Design review of a minibinder for a Marinobacterium PaaI family thioesterase

The starting design was a 64-residue minibinder, modelled with two helices between long terminal loops, against a PaaI family thioesterase from Marinobacterium.

Target sequence: MQQLLDLVKQAHVSGDYQPLVDLIPYARVLGVQCECYGEEVIFRLPARPDNIGNPTIPAIHGGVIASFMELTALFQLTLQLPQPGLAKIIDFSLDYMRAGLDRDTFAICHISRQGRRVGNCSVLAWQERKSKPIAQARAHFLLDTDKES

Starting binder: DERYNRPRRPKTPELRAEDRRLFIALLDADQRGDEAEAERLFKELDEFKRAAEDAGYNMTGGAQ

A model of the two together, with the target as the first chain:
């Protein structure tokens, strides 16, 4: 917890969030990257042959897209909430809008709060233009404000 | 796919800079709703990546 909070603080100062992504073994397996563009953090899933699920198109496996978008939400919660690890993502719901082609995929997550204990996040994933996404997801997250010890 | 089996060189600093420049420009045009500029920039980025791939560079990922 303290080490994670220190890494988040360092990332905000430097603008380099990749060390946080690299803490997650599965994110490293997928090759997930993140970069700042202005004040926005954008996550990238590089094109890789291991991620292809339908070789005929070819198309990225839907499960890989889902995992990438869930990781995106996890990282954004870690970056943006004042205490990393207090939020738990629940009821993650994903809509596939078009096949993810054999090219880089980008994602962002926006967080909003609806109460003291509940918040929403939305994830948008795209490959070419952000206005023409390949998938979108929504989730609630719970804040454990009673967890003091 | 033959594309995945071929060794590729990492992006040079110049290729990384141009890739980033075009990506940011495209994102900005798309966000402001400038459809003609977004379409032009998408085509320019796509052509840039294809030319670099034809020259043997790996254009996937941001830092490569």

The first helix lay across the target's strands and reached its 128–131 loop, which the second helix also met. Both terminal loops touched the target nearby. All structures and outcomes here were computed, and none was measured.

1. L26E replaced a first-helix leucine that only grazed target E128 and R129. The variant was predicted to bind far worse than the starting design. No reliable pose emerged. So slight a contact explained little, though a new acid beside target E128 may have been unfavorable.

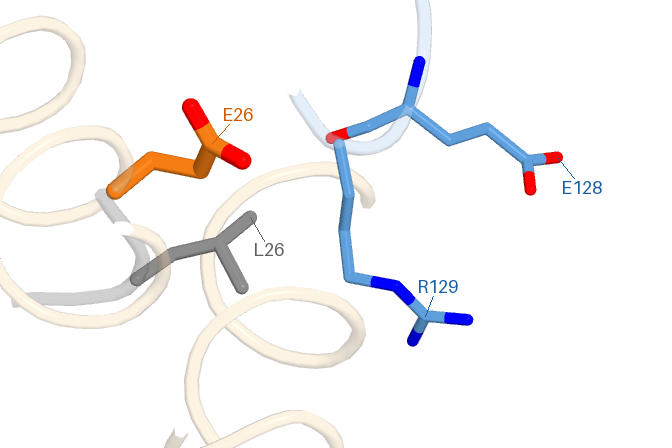
L26E near target E128 and R129, with the old side chain gray, the new one orange and target residues blue. The close-ups each come from a single predicted structure, whose polar contacts are dashed; some don't hold up in repeat predictions, and the text doesn't count them.

2. Y4W/L26G/Q64E changed a loop tyrosine that lay against target P49 and hydrogen-bonded to target D102, along with L26 and the free terminal Q64. The combination was likely a setback for predicted binding. None of the new residues held a steady contact, and the pose shifted, drawing binder R20 and F23 off target Y37. Glycine may have loosened the helix, but its effect was not isolated.

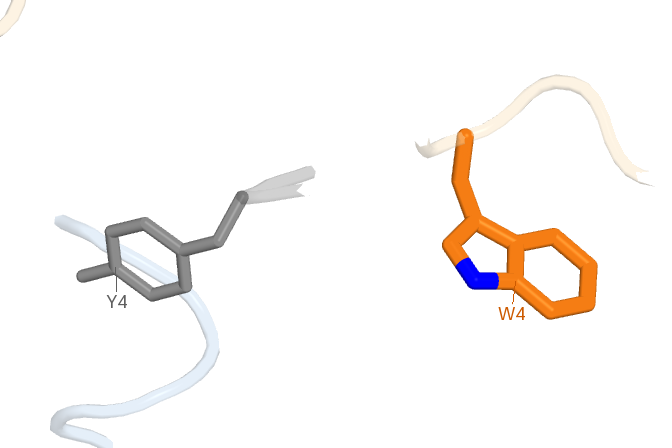
Y4W, with no target residue near enough to be drawn.

3. R20Q replaced a first-helix arginine that formed a salt bridge with target E35, hydrogen-bonded to the target C36 backbone and rested on target Y37. This binder was a far weaker predicted hit than the best design so far. Glutamine kept only the Y37 contact, and the pose moved. The site probably needed arginine's charge and reach.

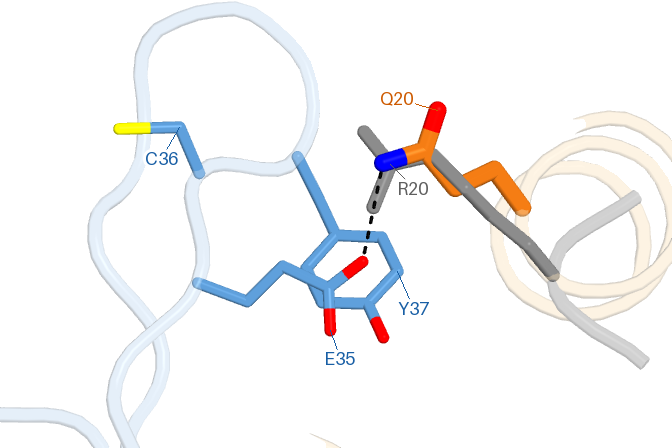
R20Q with target E35, C36 and Y37.

4. R20Y/D30L/G61W changed R20 and two other hydrogen-bonding residues. First-helix D30 paired with target R129 and bonded to target K130 and S131, while the backbone of loop residue G61 bonded to target R44 and D104. The computed verdict was severe impairment. The binder found no dependable pose, plausibly because polar anchors were lost or tryptophan crowded the loop.

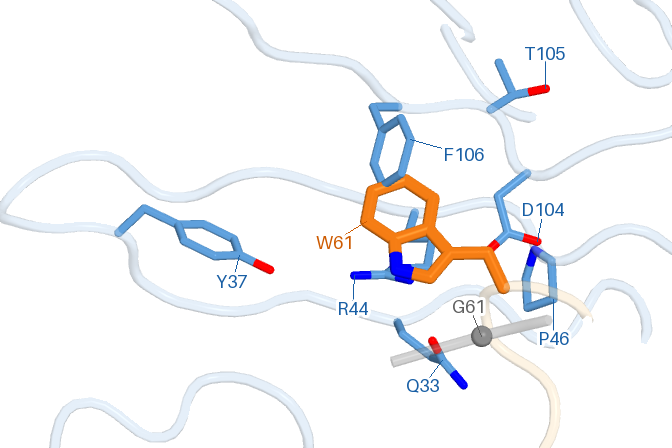
G61W with target residues including R44, D104 and F106.

5. L27A shortened a first-helix leucine nestled against target W126 and K130. The modelled interface was much less stable. Alanine made no lasting contact, suggesting that this patch needed a longer nonpolar side chain.

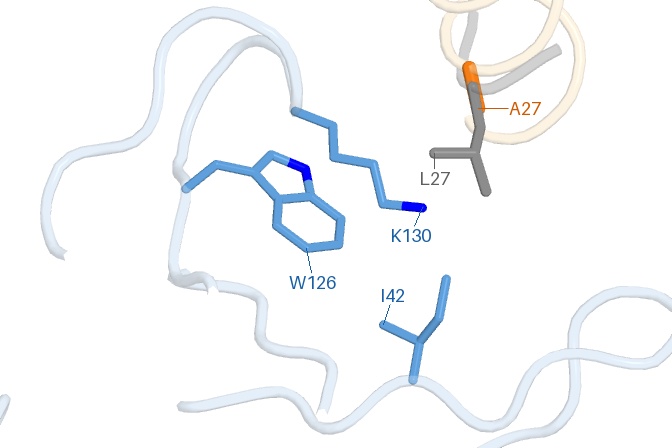
L27A with target I42, W126 and K130.

6. D30I replaced the aspartate that gripped target R129, K130 and S131. It greatly weakened predicted binding. No convincing pose remained. Isoleucine could neither pair with arginine nor accept the loop's hydrogen bonds, which probably accounted for the loss.

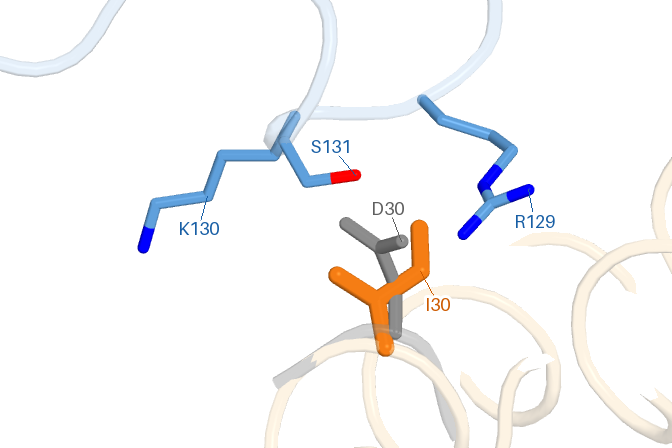
D30I with target R129, K130 and S131.

7. Y4L/F23I/G62E changed Y4 at target P49 and D102, first-helix F23 against target Y37, I42 and F106, and loop residue G62, whose backbone bonded to target Q33. The variant was predicted to bind far worse. Its placement was uncertain. Isoleucine may have underfilled the aromatic patch, though the other replacements could also have contributed.

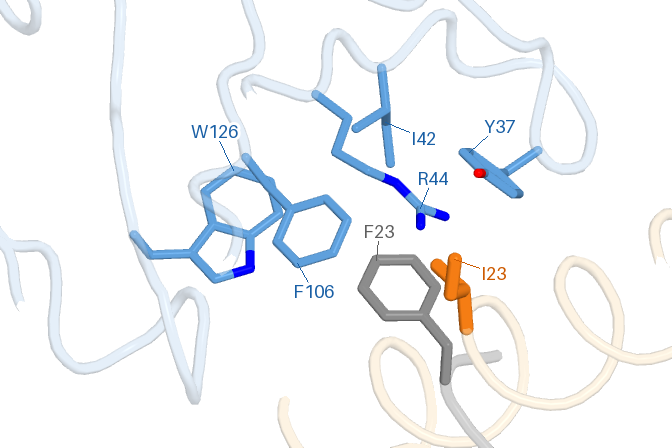
F23I with target residues including Y37, I42 and F106.

8. Y4F removed the hydroxyl from the tyrosine touching target P49 and D102. For predicted binding, it was likely a wash. Phenylalanine stayed on P49 but lost D102, so that hydrogen bond seemed to add little in this design.

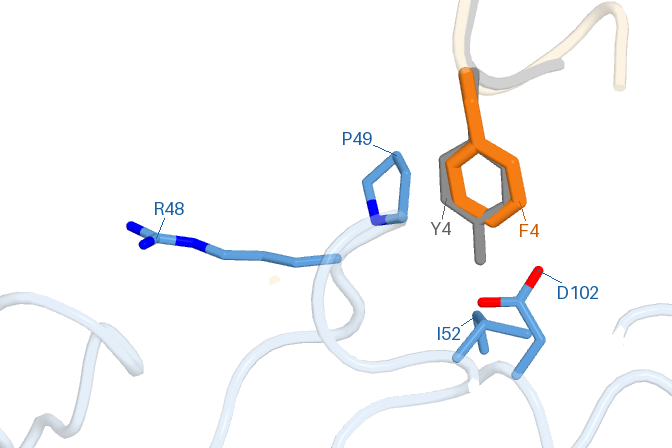
Y4F with target R48, P49, I52 and D102.

9. F42V replaced a second-helix phenylalanine that leaned on target E128. The binder was a stronger predicted hit and became the best design so far, carrying V42 forward. Valine lay against target R129 instead. The smaller side chain may have let the helix settle more comfortably beside this charged loop.

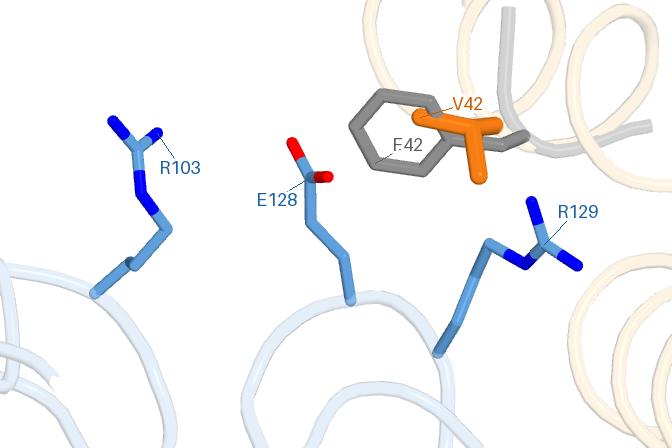
F42V with target R103, E128 and R129.

10. F23Y/L27M/G61F changed F23 and L27, which covered the target's nonpolar strand residues, and G61, which bonded to target R44 and D104. The computed verdict was a large impairment relative to the V42 design. No pose could be trusted. A buried hydroxyl, a more flexible chain at 27 or a ring in place of glycine could each have disturbed the fit.

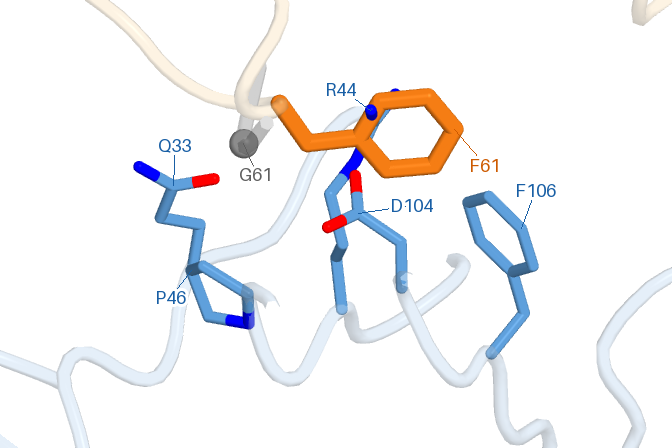
G61F with target residues including R44, D104 and F106.

11. F23I/L26V/E39F changed F23 on the aromatic patch, L26 at the edge of the interface, and second-helix E39, which formed a salt bridge with target R129. The interface was predicted to be far less stable. The model gave no firm placement. Losing the ring or the charge pair could have mattered, as could putting two beta-branched residues into one helix.

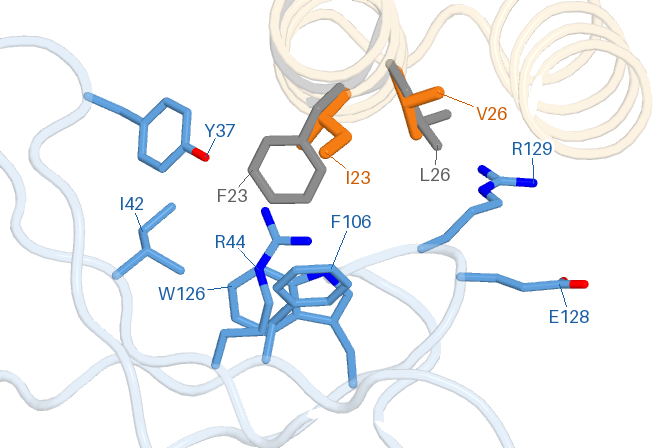
F23I/L26V with target residues including Y37, F106, E128 and R129.

12. I24V trimmed a first-helix isoleucine resting on target Y37. It had essentially no effect on predicted binding, and I24 was retained. Valine kept the contact, so the extra carbon appeared dispensable.

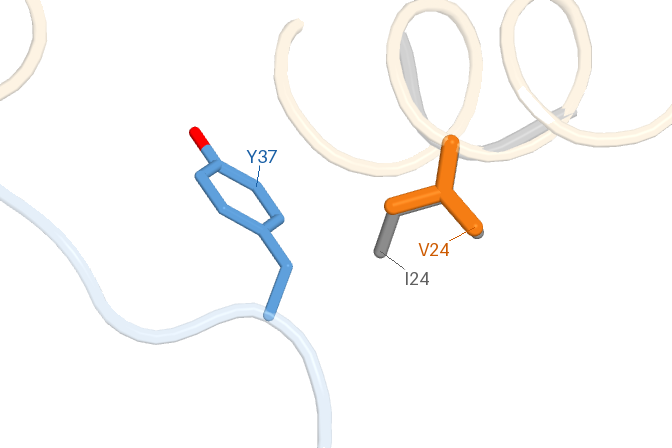
I24V with target Y37.

13. Y4K/F23M/D30Q changed Y4, which had no steady contact in the V42 design, F23 on the aromatic patch, and D30 at the target's 129–131 loop. The variant was predicted to bind worse. It took a different pose, with K4 still free, M23 against target E35, R44 and F106, and Q30 bonded to target W126 and the backbone of Q127 and E128. These new contacts apparently did not make up for the original ones.

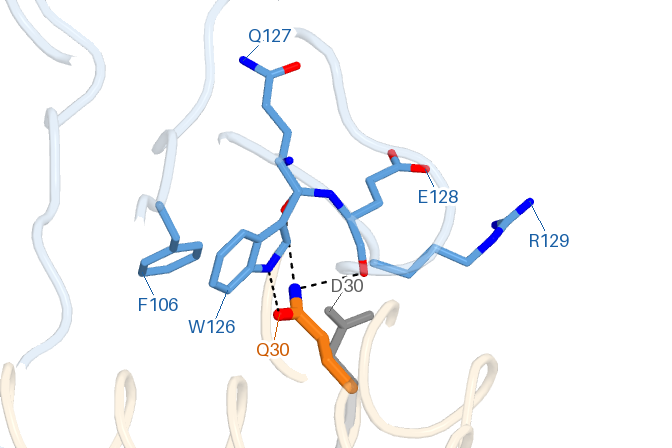
D30Q with target residues including W126, Q127 and E128.

14. D1S/Q31D/T60D changed terminal D1 and first-helix Q31, neither in steady contact, and loop residue T60, which touched target A47. The combination was likely an improvement in predicted binding, and all three replacements entered the best design so far. D31 formed a salt bridge with target K130, S1 brushed target D102, and D60 kept the A47 contact despite lying near the like-charged target D104. Binder Y4 also gained contact with target A47 and a hydrogen bond to the target R48 backbone. The new charge pair was a plausible reason, but no replacement was tested alone.

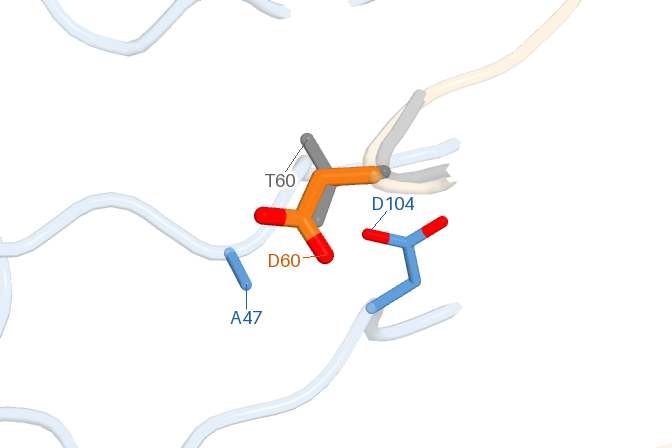
T60D with target A47 and D104.

15. Y4N/F23V/M59H changed Y4, now seated against target A47, R48, P49 and D102, along with F23 on the aromatic patch and loop residue M59, which skimmed target D104. This binder was a far weaker predicted hit than the best design so far. The pose shifted, N4 lost contact and V23 reached only target F106, while H59 met target Q33 and A47. New salt bridges elsewhere seemingly could not offset the loss of two rings.

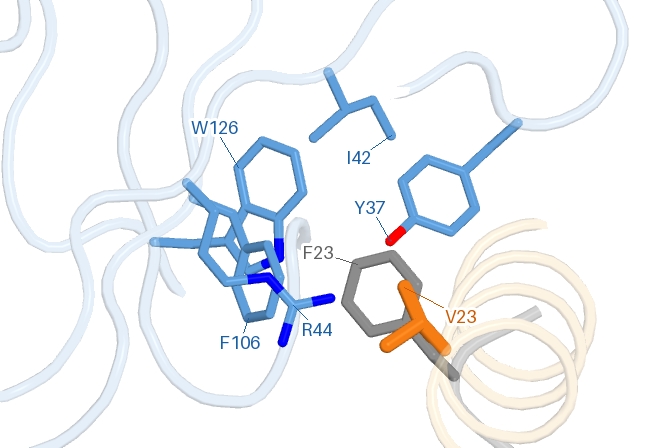
F23V with target residues including Y37, I42 and F106.

16. E39R/D46W/Q64M changed two second-helix acids, E39 paired with target R129 and D46 paired with target R103 near target E128, plus Q64, which now touched target Q33. The computed verdict was severe impairment. R39 placed a positive charge beside target R129, W46 and M64 held no contacts, and binder L27 slipped off target W126. The lost salt bridges and added repulsion were likely contributors.

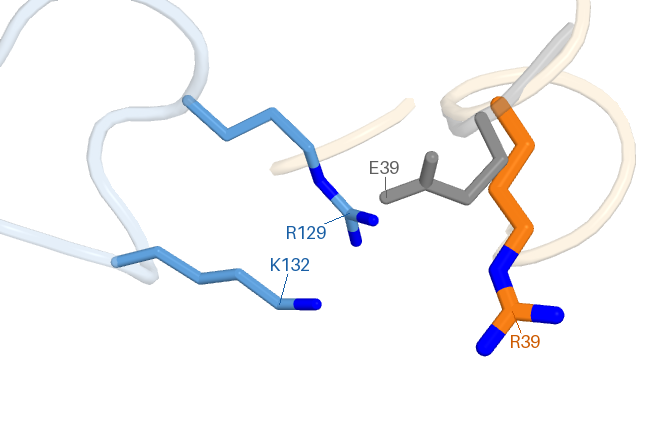
E39R with target R129 and K132.

The best design overall was variant 14, carrying D1S/Q31D/F42V/T60D. It was predicted to bind far better than the start, with a confidently modelled interface.

Final binder: SERYNRPRRPKTPELRAEDRRLFIALLDADDRGDEAEAERLVKELDEFKRAAEDAGYNMDGGAQ

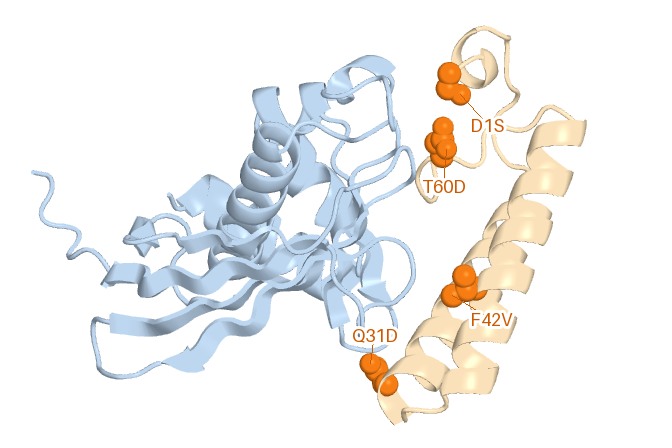
The final complex, with the target pale blue, the binder pale orange and side chains that differed from the start as orange spheres.

The predictions favored a first helix anchored at both ends by charge, with a nonpolar middle. Binder R20 paired with target E35, L27 covered target W126, and D30 held the target's 129–131 loop. A single replacement at any of these was very costly in the models. Phenylalanine at binder position 23 also appeared to suit target Y37, I42 and F106, although it was only ever changed alongside other residues.

Around target R129, K130 and R103, the predictions favored acids, supplied by binder D30, D31, E35, E39 and D46, with only D30 tested alone. They preferred valine to phenylalanine at 42 and tolerated valine at 24 and phenylalanine at 4, the latter tested before Y4 gained its extra contacts. They argued against glutamate at 26 and, less directly, against a positive charge facing target R129 or bulky side chains in place of binder G61 and G62.